# Reading a minibinder interface on a universal stress protein

The target is a universal stress protein from Microbacteriaceae, or possibly one domain of it. The binding site covers a strand near its C-terminus and the helices and loops on either side.

Target sequence: MDQTTSTRTASVPAPVSTSPSRHVETYPLGDPRLLGIEPGSIVVGHDGSPGADAALEVALGLADDLGVPIAVIRTWSIFDAPNPAGFTFGYASSFPELATAVQKALGEDTAAATARHPDLRPQLREVRDVPEEALPRLSAGARMLVMGSRGLGSVRSALLGSVSASCVHRATCPVLIVPLHRS

Starting binder, 66 residues: MSEKKPAAVLVVRGKDGRLRAYRIPMEDGALRPISELLREADNGILPDAEPIDEPDEVVEKEEVRD

Here is the predicted structure of the unmutated complex.
Amino acid sequence: MDQTTSTRTASVPAPVSTSPSRHVETYPLGDPRLLGIEPGSIVVGHDGSPGADAALEVALGLADDLGVPIAVIRTWSIFDAPNPAGFTFGYASSFPELATAVQKALGEDTAAATARHPDLRPQLREVRDVPEEALPRLSAGARMLVMGSRGLGSVRSALLGSVSASCVHRATCPVLIVPLHRS
Amino acid sequence: MSEKKPAAVLVVRGKDGRLRAYRIPMEDGALRPISELLREADNGILPDAEPIDEPDEVVEKEEVRD
Repeated sequence: MDQTTSTRTASVPAPVSTSPSRHVETYPLGDPRLLGIEPGSIVVGHDGSPGADAALEVALGLADDLGVPIAVIRTWSIFDAPNPAGFTFGYASSFPELATAVQKALGEDTAAATARHPDLRPQLREVRDVPEEALPRLSAGARMLVMGSRGLGSVRSALLGSVSASCVHRATCPVLIVPLHRS
Repeated sequence: MSEKKPAAVLVVRGKDGRLRAYRIPMEDGALRPISELLREADNGILPDAEPIDEPDEVVEKEEVRD
């Protein structure tokens, strides 16, 4: 039966926290255990560059061939990242809103590649950290780490960007560097 | 004048603690060679490759000299 009692004042969507007091442990800075990445996954970084797209396609193909899970990681930071949603903050007012925007952009940026691999369920994760720290840490327990040789704005004559160099030096799993150029 | 084909580079740390890099040309459908190298690395049976000491050596150095 209806509870028409007036939902008219429900114009205020209080997402309500009915049981507010429990402090929920949160691990905001890239803790792999909280990201829920399946052990043994291929981990691929995706910063939205064409090199990241090339790396993602190879990673998806490898995940299919090897029969292992895949996780696609986008890192972000208020101070280093371009405004991913095209809006202007005078102040950063909510990290959850920024994280949501990054997660959405990651999904949009990877959707076409994911559709070409319908048997996979890529684990899309945003991480608030710099990639030179997050990706090597995520290599723990991973099947391999996949990335492009350069990110956005890289000089063409420099084949290995700073993120790739950090991962090669520090990762604890195999690292695959995928070239942007295809013959 | 040498024609350098684009290649993926698989980097693995060998039992001696040193990095080894394996260049896999992308033109020929590189997935199977990469999968085979990964399985060999899991078993500690890496094909011969020159160890590298610097991350920059992962990519081919192109010293363009006149």

Every structure and outcome here is a computed prediction, with no affinity measurement behind it. Each variant mutates the best binder so far, called the parent sequence, and is compared with it.

## The two binder helices

Does the Arg39→Asn, Pro55→Thr, Glu60→Phe variant lose affinity? Binder Pro55 rests on target Ala165 and His169, while Arg39 and Glu60 graze target Arg143 and Leu159, respectively.

No, predicted affinity is preserved, and the parent stays. Phe60 settles against target Leu160 and Ile177, but Asn39 and Thr55 make no lasting contact. Gains and losses may cancel.

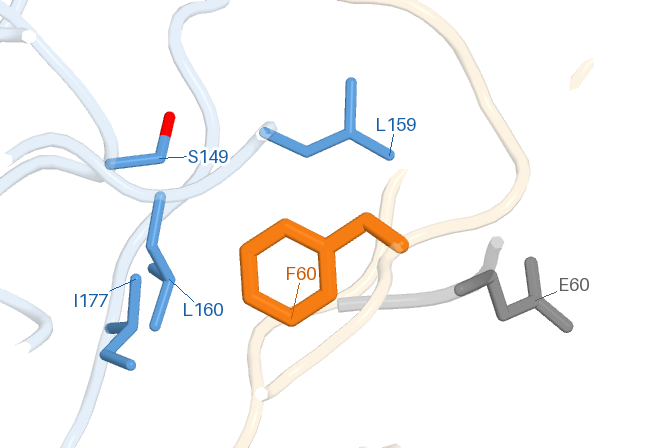
Glu60→Phe near target Leu160 and Ile177, with the old side chain gray, the new one orange and target residues blue. Dashes in these pictures mark polar contacts in a single prediction; the text follows the consensus of the predictions, so the two can differ.

How do Arg39→His, Asp56→Gln and Glu62→Asp affect affinity? Binder Arg39 brushes target Arg143, Asp56 brushes target Leu160, and Glu62 has no stable partner.

Predicted affinity increases, and this becomes the parent. Gln56 lies against target Leu160 and hydrogen-bonds to its backbone, while the other two positions gain no contacts. The longer, neutral glutamine is the likeliest contributor, though it is not tested alone.

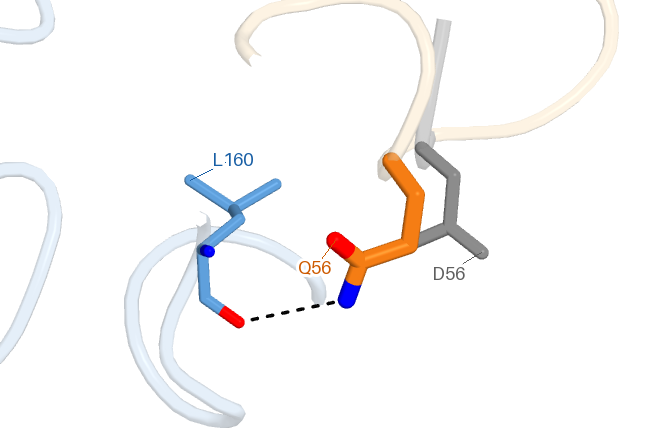
Asp56→Gln beside target Leu160.

## The first helix

Does Ile34→Lys enhance affinity? Binder Ile34 sits against target Leu62 and Leu176.

No, predicted affinity is diminished, so the mutation is dropped. Lys34 forms a salt bridge with target Asp65, and the binder shifts. An ion pair apparently cannot replace hydrophobic contact with the two leucines.

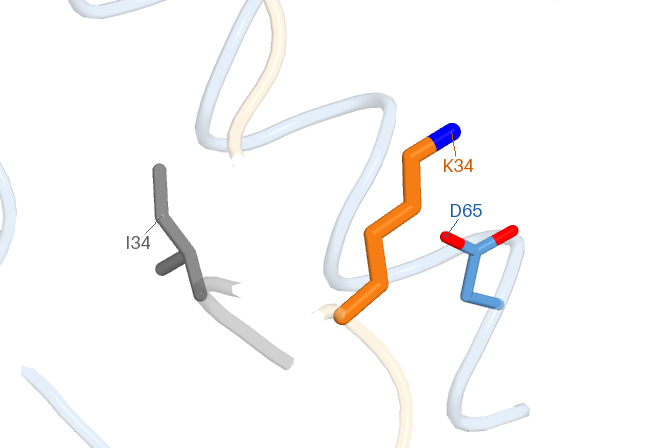
Ile34→Lys with target Asp65, the old binder overlaid on the new pose.

Would Leu31→Gly make a stronger or weaker candidate? Binder Leu31 covers target Val58, Gly61 and Leu62.

Weaker, the prediction suggests, and the parent stands. Gly31 only skims target Leu62 and Asp65. Removing the side chain probably leaves this surface uncovered, and glycine may also loosen the helix.

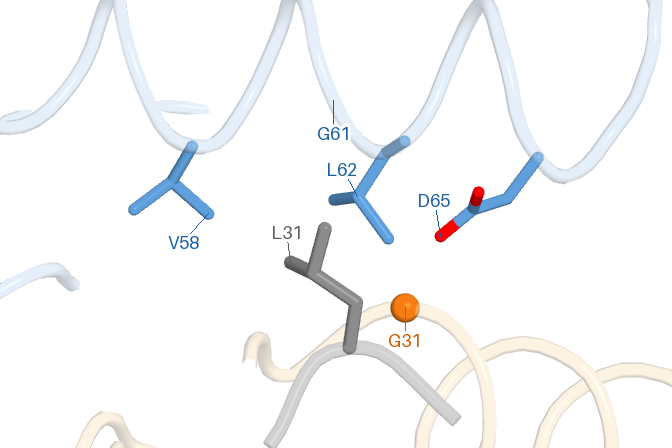
Leu31→Gly facing target Val58, Gly61, Leu62 and Asp65.

## The first strand and its neighbors

Does Arg13→Trp cost affinity? Binder Arg13 hydrogen-bonds to the backbone of target His169.

Yes, predicted affinity falls sharply, and the variant is discarded. Trp13 makes only glancing contact with target Val168, His169 and Ala171, and the pose moves. The rigid ring seemingly cannot reproduce the bond made by the long, flexible arginine.

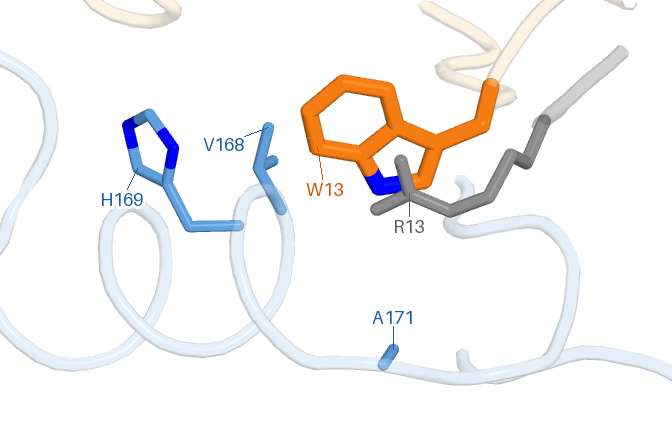
Arg13→Trp near target Val168, His169 and Ala171.

What do Ala7→Thr, Ala8→Glu and Val59→Glu do to affinity? The two binder alanines lightly touch the target between Leu176 and Pro179, and Val59 meets target Leu159 and Leu160.

Modelled affinity decreases greatly, so none is kept. Thr7 grazes target Pro179, Glu8 presses on target Leu176, Val178 and Pro179, and Glu59 loses contact as the binder shifts. Either new charge could be unwelcome on these nonpolar surfaces.

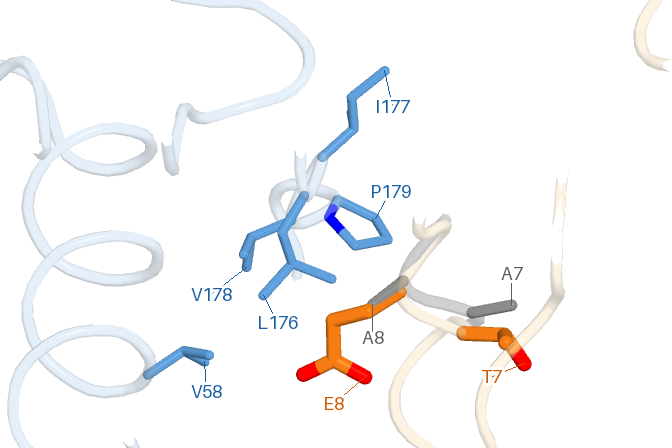
Ala8→Glu and Ala7→Thr along target Leu176 to Pro179.

Does the Ala8→Phe, Leu31→Met, Leu38→Asp variant show enhanced affinity? Binder Ala8 skims the target strand, Leu31 covers target Val58, Gly61 and Leu62, and Leu38 lies on target Arg143, Met144 and Pro174.

No, predicted affinity is much diminished, and the parent remains. Phe8 contacts target Val58, Leu176, Val178 and Pro179, and Met31 meets target Leu62 and Leu176. Asp38 pairs with target Arg143, which loses its salt bridge to binder Asp42, and the pose changes. Crowding at position 8 or lost hydrophobic contact at 38 could be responsible.

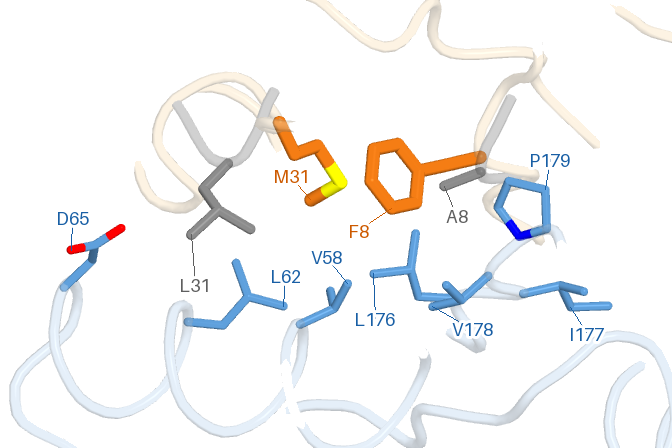
Ala8→Phe and Leu31→Met near target Val58, Leu62 and Leu176 to Pro179.

## The second helix and other contacts

Would Asp62→Met strengthen or weaken the candidate? Binder Asp62 has no regular contact with the target.

It looks stronger in the prediction and becomes the parent. Met62 reaches target Ser149, Ile177 and Pro179. A flexible hydrophobic side chain probably fills space that neither acidic residue used.

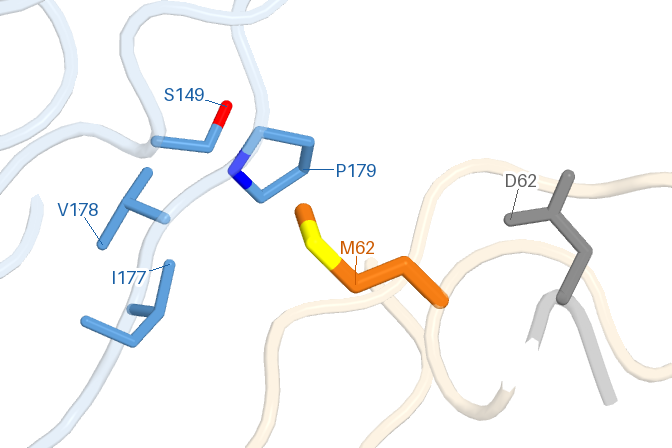
Asp62→Met with target Ser149, Ile177, Val178 and Pro179, the old binder overlaid on the new pose.

Is affinity lost with Val9→Trp, Val12→Asn and Val59→Ile? Binder Val9 pairs backbone to backbone with target Ile177, Val12 grazes target Pro174, and Val59 rests on target Ala158, Leu159 and Leu160.

Yes, the predicted loss is large, and the parent is retained. Trp9 keeps the backbone bond and Asn12 contacts target Pro174, but Ile59 moves to target Ala165. The pose shifts and binder Gln56 loses its hydrogen bond. Added bulk may be the cause, though no single mutation can be blamed.

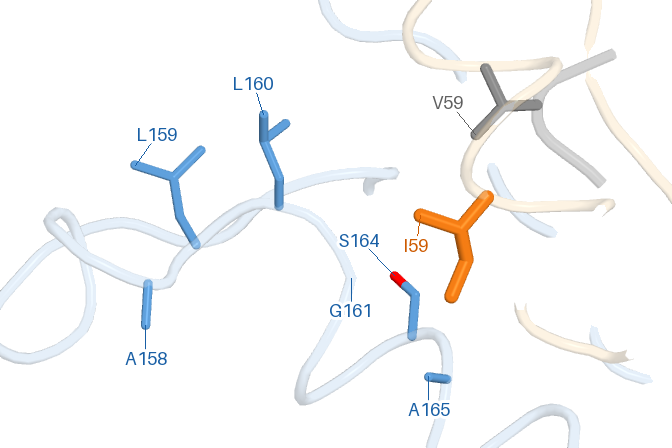
Val59→Ile near target Ala158, Leu159, Leu160 and Ala165.

What effect does Glu60→Ser have? In this parent, binder Glu60 makes no consistent target contact.

There is no discernible effect on predicted affinity, and Glu60 stays. Ser60 finds no partner either, so the position seems to contribute little.

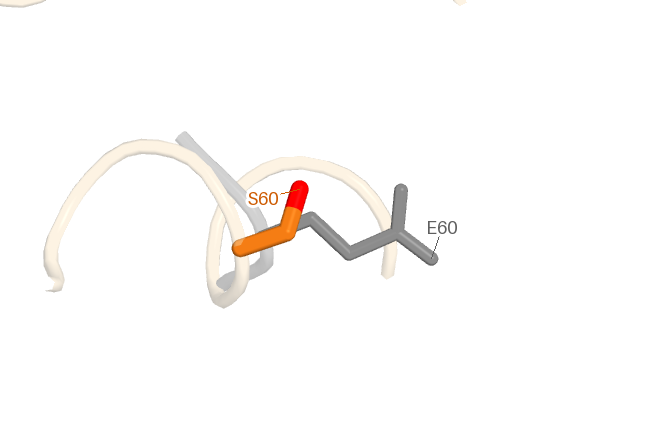
Glu60→Ser, with no target residue close enough to draw.

Does Asp42→Tyr improve on the parent's affinity? Binder Asp42 forms a salt bridge with target Arg143.

No, computed affinity is lower, and Asp42 is retained. Tyr42 leans on the arginine, while binder Leu38 loses contact with it. Charge pairing appears to suit this spot better than an aromatic ring.

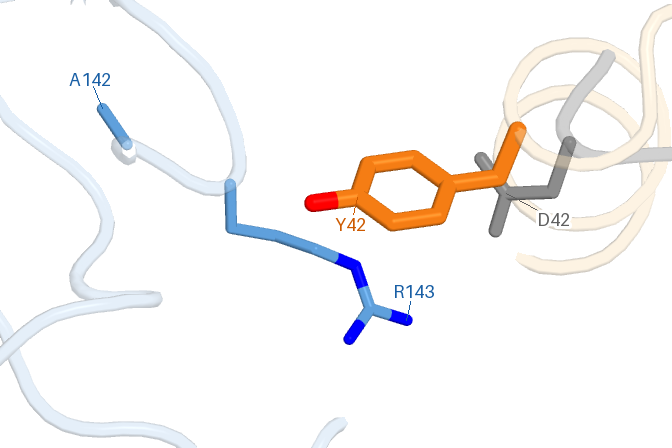
Asp42→Tyr beside target Ala142 and Arg143.

Would Pro6→Asn, Pro55→Val and Gln56→Met give a stronger or weaker candidate? Binder Pro6 brushes target Pro179, Pro55 sits on target Ala165 and Val168, and Gln56 hydrogen-bonds to the backbone of target Leu160.

It is predicted to be weaker and is set aside. Asn6 grazes target Pro179 and His181, Val55 and Met56 lose contact, and the binder shifts. An earlier variant tolerated losing Pro55, so the missing glutamine bond is a plausible, unproven cause.

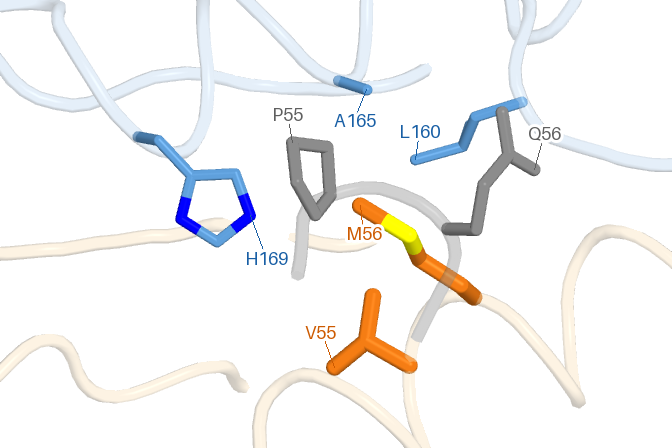
Pro55→Val and Gln56→Met near target Leu160, Ala165 and His169, the old binder overlaid on the new pose.

## The first helix and the loops

Does Ser35→Ile lose affinity? Binder Ser35 now only brushes target Leu66.

No, it gains predicted affinity and becomes the parent. Ile35 nestles against target Leu62, Asp65 and Leu66, probably extending the hydrophobic patch beside binder Ile34.

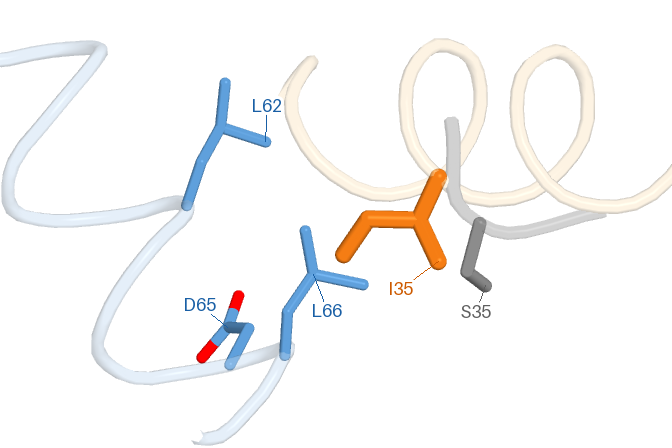
Ser35→Ile against target Leu62, Asp65 and Leu66.

How does Lys15→Glu affect affinity? Binder Lys15 lies in a loop without a steady target partner.

Predicted affinity is essentially unchanged, and Lys15 stays. Glu15 is similarly unengaged, which likely explains why reversing the charge matters so little.

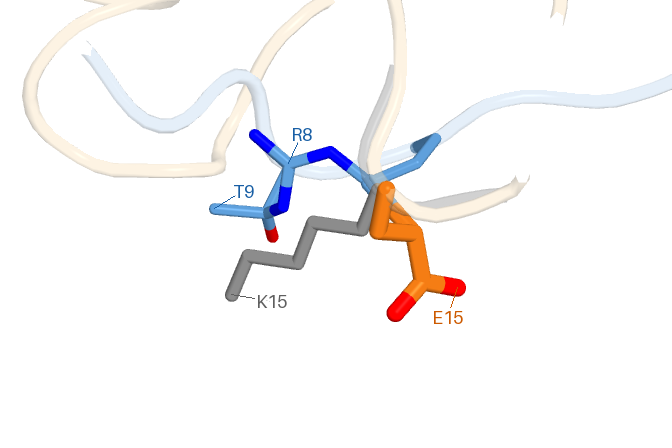
Lys15→Glu with target Arg8 and Thr9, the old binder overlaid on the new pose.

Does Leu31→Asn enhance affinity? Binder Leu31 rests on target Gly61 and Leu62.

No, predicted affinity is comparable, and the leucine is kept. Asn31 still touches target Leu62 and hydrogen-bonds to target Asp65 and the backbone of Gly61. These bonds, which a glycine lacks the side chain to make, may compensate for reduced hydrophobic contact.

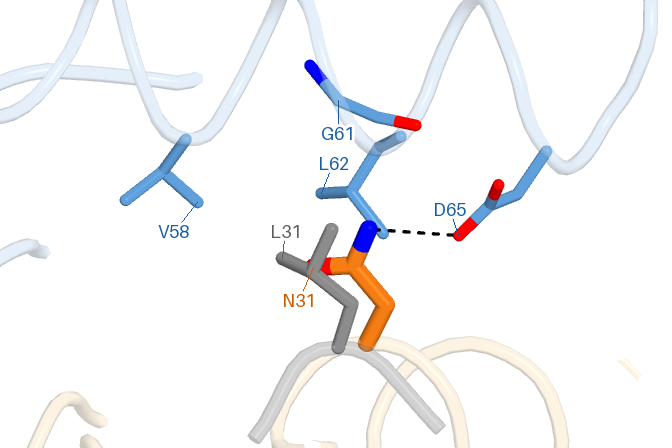
Leu31→Asn near target Gly61, Leu62 and Asp65.

Would Ala8→Ser, Ala30→Phe and Val59→Ala make a stronger or weaker candidate? Binder Ala8 skims the target strand, Ala30 has no stable contact, and Val59 lies on target Ala158, Leu159 and Leu160.

Stronger, by prediction, and all three are carried forward. Ser8 keeps a light touch, Phe30 reaches target Val58, and Ala59 holds on to target Leu159, while the binder's own Val58 now meets target Leu160. The new aromatic contact or a closer fit of the second helix could explain the gain.

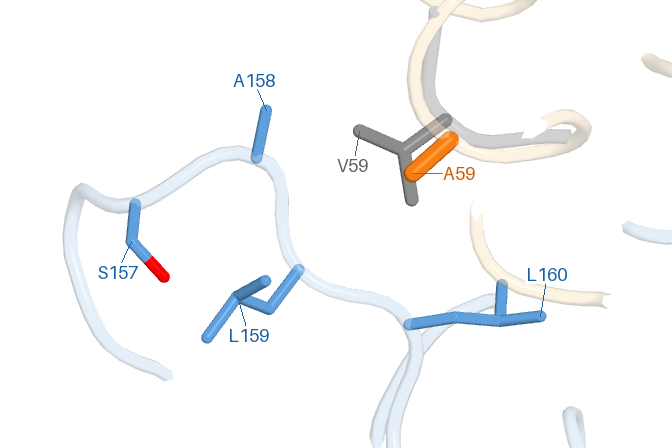
Val59→Ala beside target Ala158, Leu159 and Leu160.

Do Lys4→Leu, Leu19→Gly and Leu38→Ala cost affinity? Binder Lys4 grazes target Ser183, Leu19 contacts target Val168, and Leu38 covers target Arg143, Met144 and Pro174.

Yes, predicted affinity drops, and the parent stands. Leu4 and Gly19 have no steady partners, and Ala38 only brushes target Arg143 and Met144. Losing either leucine's hydrophobic contact could account for this.

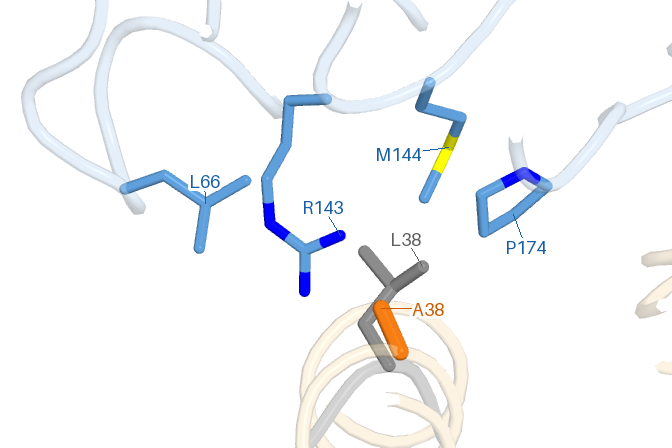
Leu38→Ala near target Arg143, Met144 and Pro174.

What does Ile45→Glu do to affinity? Binder Ile45 sits in a loop with no persistent target contact.

No clear change is predicted, and Ile45 stays. Glu45 also leaves the target alone, suggesting a position outside the interface.

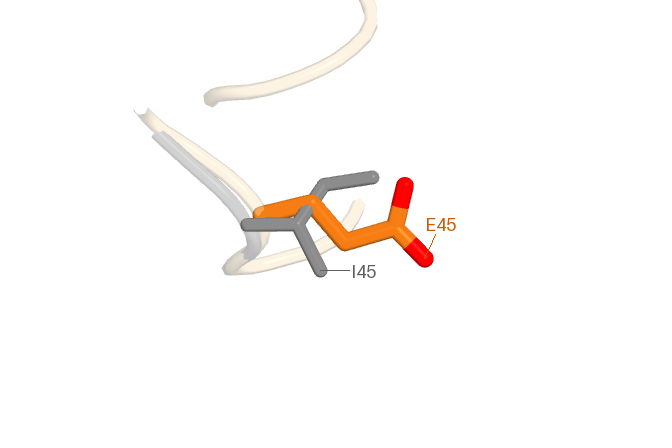
Ile45→Glu, with no target residue close enough to draw.

## What the target asks of a binder

The best design carries Ala8→Ser, Ala30→Phe, Ser35→Ile, Arg39→His, Asp56→Gln, Val59→Ala and Glu62→Met. It is predicted to bind far better than the starting binder, with a confidently modelled interface.

Final sequence: MSEKKPASVLVVRGKDGRLRAYRIPMEDGFLRPIIELLHEADNGILPDAEPIDEPQEVAEKMEVRD

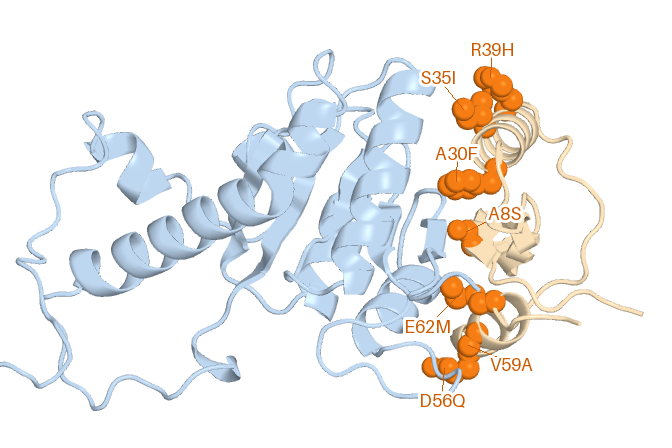
The final complex, with the target pale blue, the binder pale orange and side chains that differ from the start as orange spheres.

The predictions favor a binder strand whose Val9 and Val11 pair with the backbone of target Ile177 and Val175, flanked by hydrophobic contacts. In the first helix, binder Ile34 and Ile35 cover the patch around target Leu62, with support likely from Phe30 and Leu38. Binder position 31 accepts leucine or a hydrogen-bonding asparagine. In the second helix, binder Met62 reaches target Ile177 and Pro179.

The favored polar contacts are binder Arg13 to the backbone of target His169, Asp42 to target Arg143 and, less certainly, Gln56 to the backbone of target Leu160.

The predictions argue against lysine at binder position 34, glycine at 31, and aromatic rings at 13 or 42. Combined mutations tentatively favor small, uncharged residues at 8 and 59 and keeping the leucines at 19 and 38. Binder positions 15, 45 and 60 appear tolerant of the changes tried.